# Fitting a minibinder to PTS sugar transporter subunit IIA

The starting design is a 65-residue minibinder that lays its second and third helices against its target, PTS sugar transporter subunit IIA.

Target sequence: MPSTAEFYAVVTQTTDILELAEIYIRKKAPYLSSSYIKRKIIEREKLGETYVGHKTIILHVISTQITADFGLYLFLLNIAHWESLYSKKIYPINKVMVMCVNPKLTSPEFKFLLKFFNCRPEQVEHDFGLEKNKIYQIK

Starting design: MTPKEILKKLREDAEELEKGGTPFDLAETLLFFLKNEDKIKTKEDLKEFYELDHRLLKIFFEMQQ

Predicted complex (target, then binder):
């Protein structure tokens, strides 16, 4: 059976990036509670910068409770503002990339990382006629 | 590996990636990062560990350009 990395795209809008991320993460990982997801994101955000330029942040949910690695591209129709818990700077954001990984997995984790780094966000957005708030699997 | 050895390897890997690397090389380095997160205990070491994470993410974005 071919191994596939699960990567998803959504076009949406928000004034609250953390709530948005939690909602879509739970659609793919419903066994994780809202409070758990938010806590994992906040814990990582306090330890180091995740703003990478280009109105983009990369959120991390690193957890041994995750049963299969997956990624999300959340494309915002609006500019939202993200205050870094690390630098205290406020960044304008229109792209939120989410890595949800279990560090104890071996093969699926590596294939996910290869796909995550080879996937071009602008190409994904261009190639899909994305309906707002619908989840599209990236092949 | 000790936390000091983990950080040393991550620094060296980041330096090599900045000179030129592939998405495969980056994924291997990030996998090493993820598998060793639970071994980093002190506040000072965690700070450097996640600063290296950010350095790797910036390399990722440079590779997409």
């Amino acid at each position: 059976m071919p191994s596939t990395a699960e990567f998803y795209a959504v076009v949406t809008q928000t004034t609250d990036i953390l709530e948005l991320a939690e909602i879509y993460i739970r659609k793919k990982a419903p066994y994780l509670s809202s409070s758990y997801i938010k806590r994992k994101i906040i814990e990582r955000e306090k330890l180091g910068e995740t703003y990478v330029g280009h109105k983009t942040i990369i959120l991390h949910v690193i957890s041994t409770q995750i049963t299969a690695d997956f990624g999300l591209y959340l494309f915002l129709l609006n500019i939202a503002h993200w205050e870094s818990l690390y630098s205290k700077k406020i960044y304008p954001i229109n792209k939120v990339m989410v890595m949800c990984v279990n560090p104890k997995l071996t093969s699926p984790e590596f294939k996910f990382l290869l796909k995550f780094f080879n996937c071009r966000p602008e190409q994904v957005e261009h190639d899909f006629g994305l309906e707002k708030n619908k989840i599209y699997q990236i092949k | 590996m000790t936390p000091k050895e983990i950080l040393k390897k991550l620094r060296e890997d980041a330096e090599e990636l900045e000179k030129g690397g592939t998405p495969f090389d980056l994924a291997e380095t990030l996998l090493f990062f993820l598998k060793n997160e639970d071994k980093i205990k002190t506040k000072e070491d965690l700070k450097e560990f996640y600063e290296l994470d950010h350095r790797l993410l910036k390399i990722f974005f440079e590779m997409q350009q």

Binder helix 2 covers a hydrophobic patch that includes target Val101, Phe110 and Leu114. Helix 3 runs from target Arg44 across the strand residues Ile58 and Met97. All structures and outcomes here are predictions, with no measurements behind them.

## Round 1

What does p.Leu30Tyr/p.Leu46Ile do to affinity for the target?

Result: It raises predicted affinity greatly, and this variant becomes the running best.

On binder helix 2, Leu30 has no stable partner, whereas Tyr30 hydrogen-bonds to target His60 and lies against Met99, Leu113 and Phe117. A ring tipped with a hydroxyl suits this greasy patch with a polar edge. Binder Ile46, on helix 3, only grazes target Leu47, so the tyrosine looks more influential, though neither replacement is tested alone.

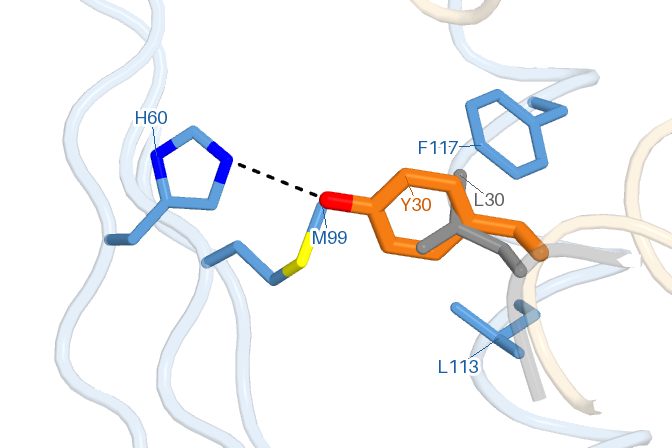
The p.Leu30Tyr site, with the old side chain gray, the new one orange, and target His60, Met99, Leu113 and Phe117 blue. Throughout, dashed lines are the polar contacts of just the one model drawn; a bond that most other predictions lack is treated as absent in the text.

## Round 2

Should p.Tyr30Gln/p.Phe60Ile go forward into affinity maturation?

Result: No; it seems to undermine predicted binding severely.

The binder gives up Tyr30 along with Phe60, which meets target Met97 and Phe117 from helix 3. The variant cannot be placed reliably. Losing both rings may leave this hydrophobic surface poorly covered, but their shares cannot be separated.

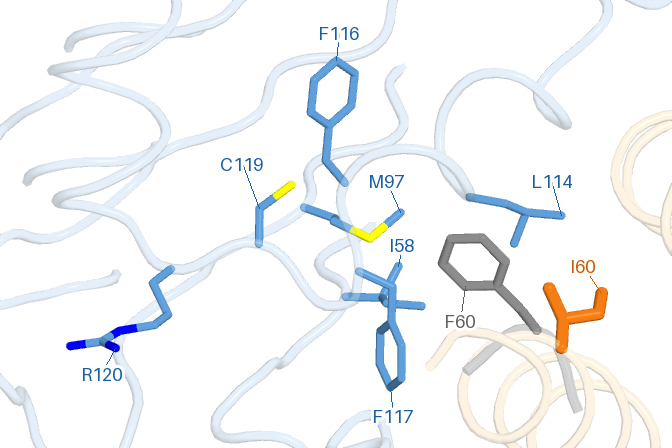
The p.Phe60Ile site near target Ile58, Met97 and Phe117.

## Round 3

Which direction does affinity move with p.Glu37Val/p.Leu57Tyr?

Result: Downward, in the prediction.

On helix 3, binder Leu57 rests on target Ile58. Tyrosine reaches further and hydrogen-bonds to target His60, while binder Tyr30 and Asp53 lose their bonds to that histidine, suggesting that the newcomer displaces them. On helix 2, Val37 also loses the glutamate's faint contact with target Ile62.

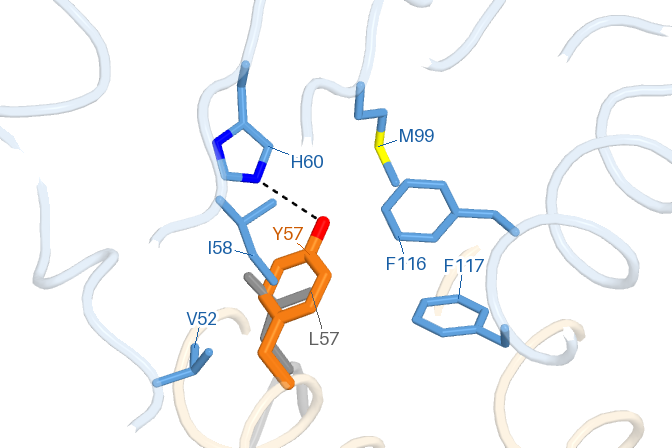
The p.Leu57Tyr site among target Val52, Ile58, His60 and Phe117.

## Round 4

Does p.Tyr50Ile make this binder stickier?

Result: No, it is predicted to be far less sticky.

Binder Tyr50, on helix 3, lies against target Arg44 and Leu47. With isoleucine, no convincing bound arrangement emerges. A short, branched side chain probably cannot cover these residues as a broad ring does.

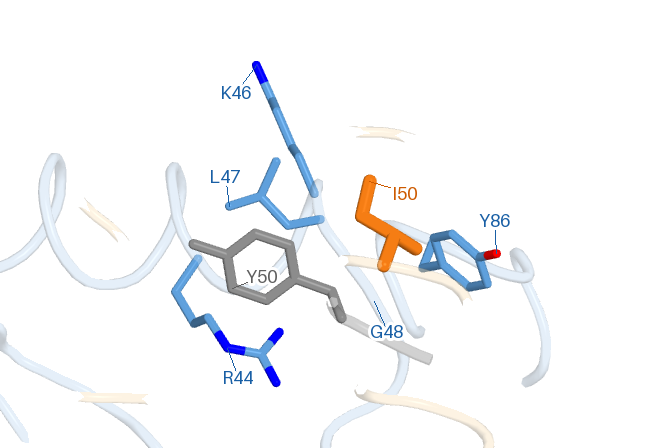
The p.Tyr50Ile site beside target Arg44 and Leu47.

## Round 5

Is it true that p.Leu26Ser/p.Lys58Gln would impair recognition of the target?

Result: True, recognition is expected to suffer.

Binder Leu26, on helix 2, touches target Phe117, and serine does not. Binder Pro23 also slips off that ring, and Asp53 loses its bond to target His60. On helix 3, Gln58 keeps the lysine's contact with target Val52, so the missing leucine is the likelier cause.

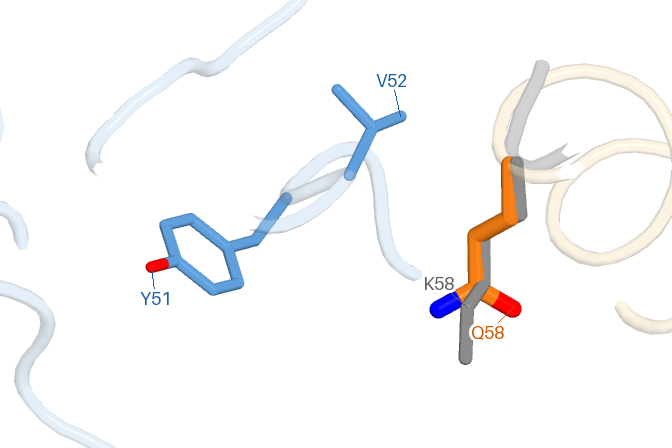
The p.Lys58Gln site beside target Tyr51 and Val52.

## Round 6

Would the p.Glu37Met variant outcompete the running best?

Result: Yes, the prediction suggests it would, and Met37 is carried forward.

Binder Glu37 only brushes target Ile62, whereas methionine settles against it. A flexible, nonpolar chain is presumably a better neighbour for isoleucine than a carboxylate. Elsewhere, binder Gln64 gains contact with target Pro121.

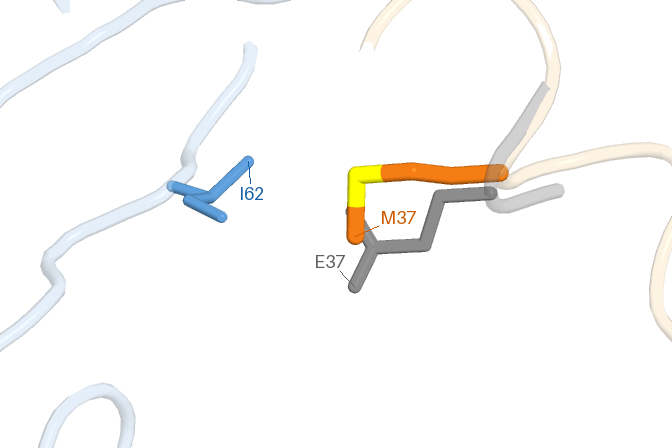
The p.Glu37Met site beside target Ile62.

## Round 7

What does p.Asp38Glu/p.Leu57Val do to affinity?

Result: It lowers predicted affinity sharply.

In the running best, Asp38 on helix 2 forms a salt bridge with target Lys104, and binder Leu57 meets target Ile58. The variant's placement is uncertain. Both replacements preserve chemical character but change length, so reach may matter at either site.

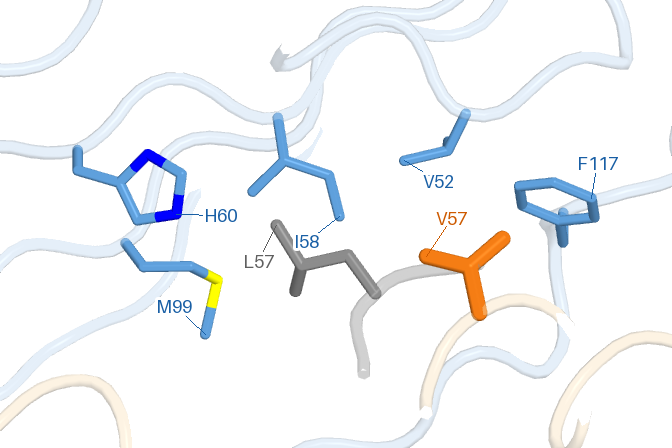
The p.Leu57Val site near target Ile58, His60 and Phe117.

## Round 8

Does p.Ala27Gly/p.Asp53Phe belong in affinity maturation?

Result: No; modelled binding appears much weaker.

Binder Ala27, on helix 2, nestles among target Phe110, Leu113 and Leu114. Binder Asp53, on helix 3, pairs with target Arg44 and hydrogen-bonds to target His60. No dependable complex is obtained for the variant. Glycine removes a methyl group and can loosen a helix, while phenylalanine cannot make those polar bonds; either could be responsible.

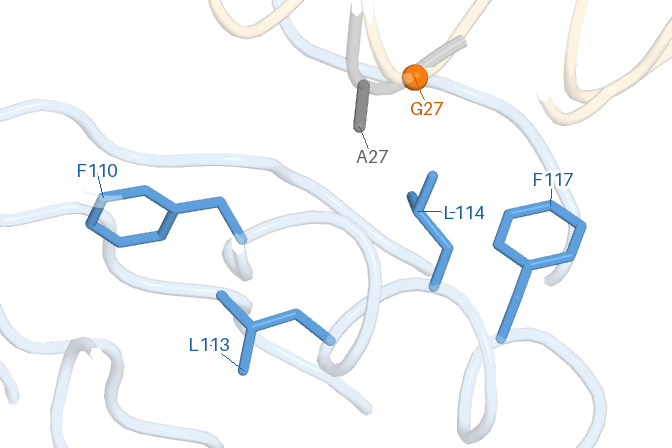
The p.Ala27Gly site among target Phe110, Leu113, Leu114 and Phe117.

## Round 9

Which way does affinity move with p.Leu34Phe/p.Phe60Ser?

Result: Nowhere much; computed affinity stays put, and the running best stands.

On helix 2, Phe34 keeps the leucine's contacts with target Val101 and Leu113 and adds Ile62, Pro103 and Glu109. Binder Ser60 retains only target Phe117, and binder Tyr30 loses its bond to target His60. Gains may offset losses, but a ring at position 60 is evidently dispensable in this combination.

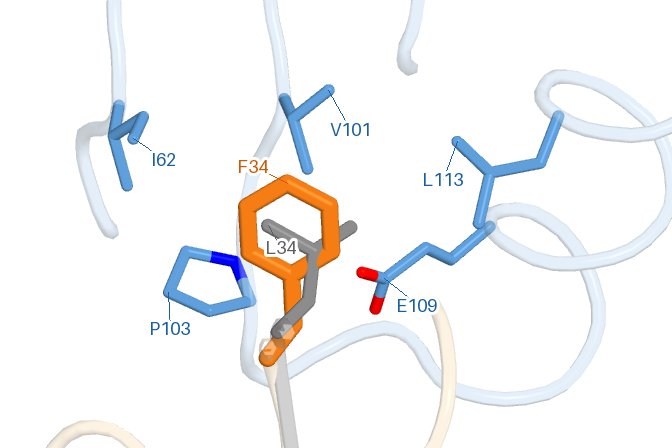
The p.Leu34Phe site among target Ile62, Val101, Pro103 and Leu113.

## Round 10

Is the binder stickier with p.Tyr50Leu?

Result: No, far less sticky by prediction.

Leucine, like isoleucine, leaves the binder without a credible docking position. Hydrophobicity alone seems insufficient against target Arg44 and Leu47; the tyrosine's length, flat ring or hydroxyl may be needed.

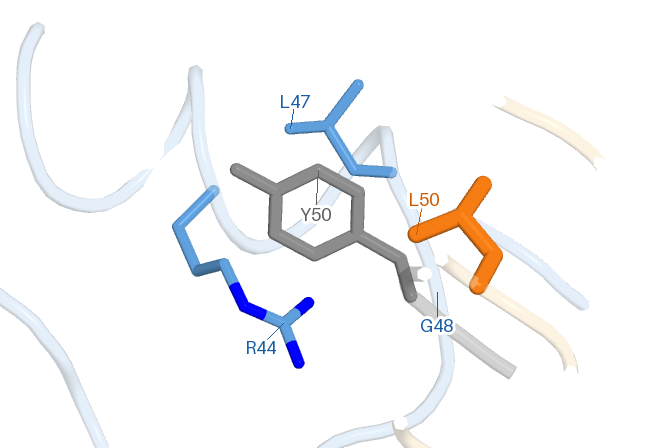
The p.Tyr50Leu site near target Arg44, Leu47 and Gly48.

## Round 11

Suppose we claim that p.Tyr30Arg/p.Leu57Arg impairs recognition. Is that true?

Result: True, predicted recognition is badly impaired.

Binder Tyr30 and Leu57 cover target Ile58, Met99, Leu113 and Phe117. Burying positive charges on this nonpolar surface is probably costly, although the variant's own contacts cannot be established.

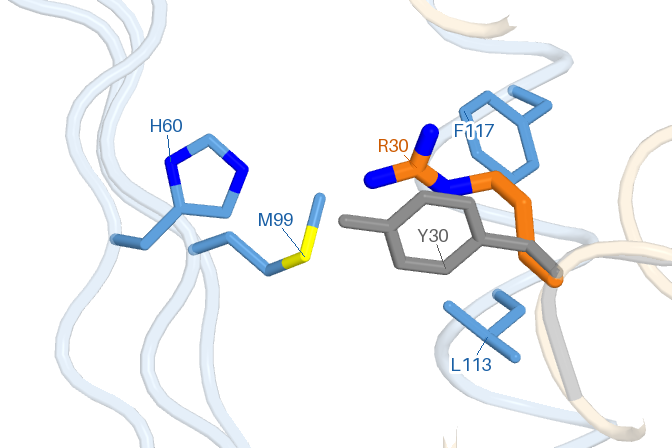
The p.Tyr30Arg site, overlaid on the earlier design's pose, with target His60, Met99, Leu113 and Phe117.

## Round 12

Would p.Pro23Asn/p.Phe61Ile beat the running best in competition for the target?

Result: Plausibly yes; predicted binding improves, and both replacements are kept.

On helix 2, Asn23 preserves the proline's contacts with target Phe117 and Asn118, and adds a hydrogen bond to the latter. On helix 3, the smaller Ile61 holds target Val52, His54 and Ile58 but releases Thr56 and Met97. Binder Glu62 and Gln65 now reach target His54, while binder Gln64 lets go of target Cys119 and Pro121. The benefit could come from either end of the interface.

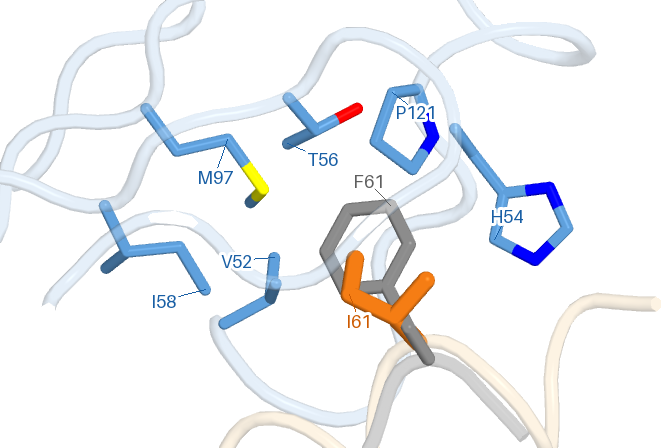
The p.Phe61Ile site among target Val52, His54, Thr56, Ile58 and Met97.

## Round 13

What does p.Leu31Tyr/p.Lys35Ser do to affinity?

Result: Nothing meaningful; predicted affinity holds steady, and neither is kept.

On helix 2, Tyr31 stays on target Phe110 but trades Glu109 and Leu113 for Thr106. Binder Ser35 loses the lysine's salt bridge to target Glu109 and its hydrogen bonds to the backbone of target Pro103 and Leu105. These bonds may be worth little, perhaps because water competes for them.

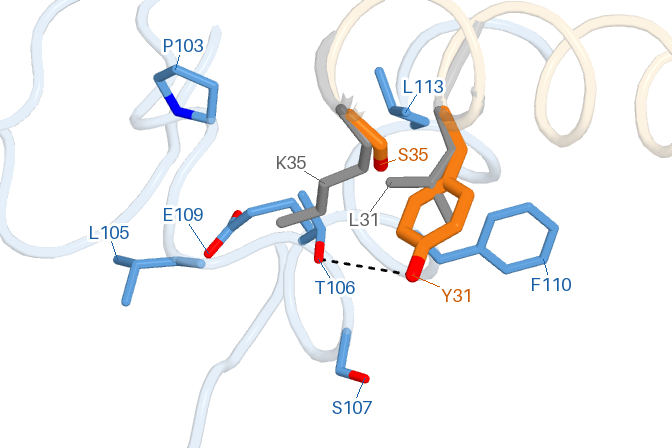
The p.Leu31Tyr/p.Lys35Ser sites near target Pro103, Leu105, Thr106, Glu109 and Phe110.

## Round 14

Should affinity maturation include p.Glu28Ile/p.Phe60Asp?

Result: No; it seems to weaken computed binding drastically.

Binder Glu28, on helix 2, leans on target Phe110, and binder Phe60 covers target Ile58, Met97 and Phe117. The variant finds no trustworthy fit. Since serine at position 60 passes in round 9, buried charge may matter more than lost bulk, though Ile28 could also contribute.

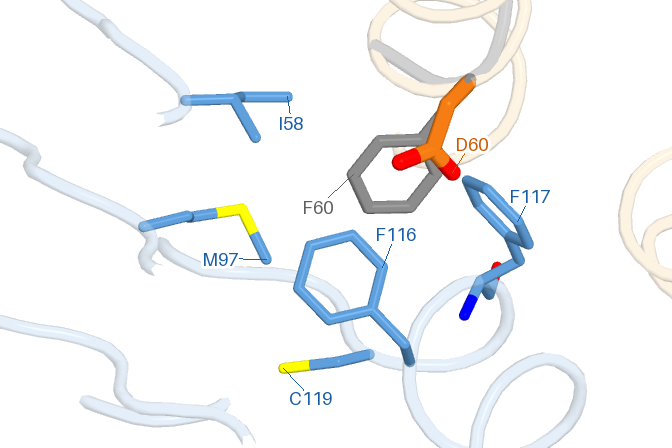
The p.Phe60Asp site, overlaid on the earlier design's pose, with target Ile58, Met97 and Phe117.

## Round 15

In which direction does p.Lys35His move affinity?

Result: Neither; predicted affinity stays about level, and Lys35 remains.

Histidine exchanges the lysine's salt bridge and backbone bonds for simple contact with target Thr106. This single replacement supports the inference that those polar bonds add little.

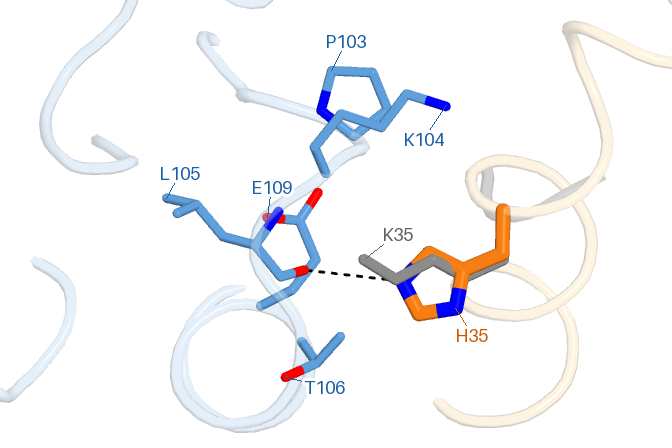
The p.Lys35His site near target Pro103, Leu105, Thr106 and Glu109.

## Round 16

Does p.Ile61Ser make the binder stickier?

Result: No, it is modelled as about equally sticky, so Ile61 stays.

Serine gives up contact with target His54 and Ile58 but still touches Val52 and hydrogen-bonds to its backbone. Binder Gln64 also regains its bond to the backbone of target Cys119. These polar gains may balance the lost packing.

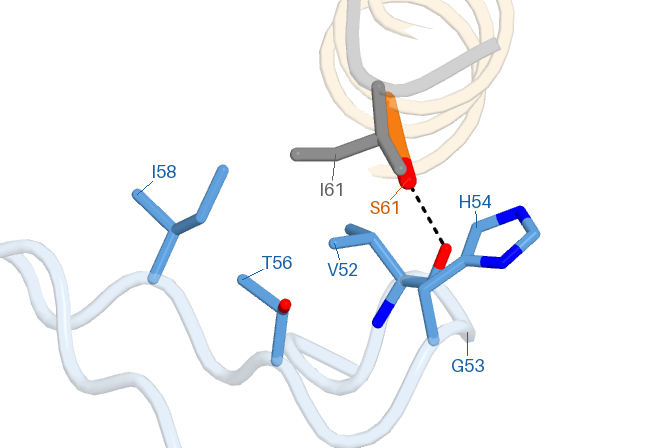
The p.Ile61Ser site near target Val52, His54 and Ile58.

## What this target wants

The overall best comes from round 12. It carries p.Pro23Asn/p.Leu30Tyr/p.Glu37Met/p.Leu46Ile/p.Phe61Ile, has a confidently modelled interface, and is predicted to bind far better than the start.

Final design: MTPKEILKKLREDAEELEKGGTNFDLAETYLFFLKNMDKIKTKEDIKEFYELDHRLLKIFIEMQQ

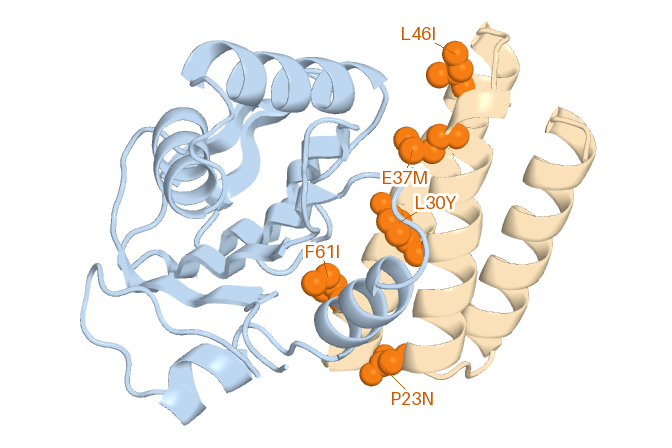
The final complex, with the target pale blue, the binder pale orange and side chains that differ from the start as orange spheres.

On binder helix 2, the predictions favor nonpolar cover for target Phe110, Leu113 and Phe117, supplied by binder Leu26, Ala27 and Tyr30, whose hydroxyl also reaches target His60. They favor methionine at position 37, against target Ile62, and binder Asn23 in company with Ile61.

On helix 3, they favor Tyr50 against target Arg44 and Leu47, an aspartate at 53 linking target Arg44 and His60, and a leucine at 57 over target Ile58. Of all these preferences, only Met37 and Tyr50 rest on single replacements. Binder positions 35 and 61 are more forgiving, and 31 and 34 accept aromatic rings in the pairs tried.

The predictions argue against aliphatic substitutes at binder position 50 and, less certainly, against resizing 57, trimming 26 or 27, or placing charge at 30, 57 or 60, where the target is mostly hydrophobic.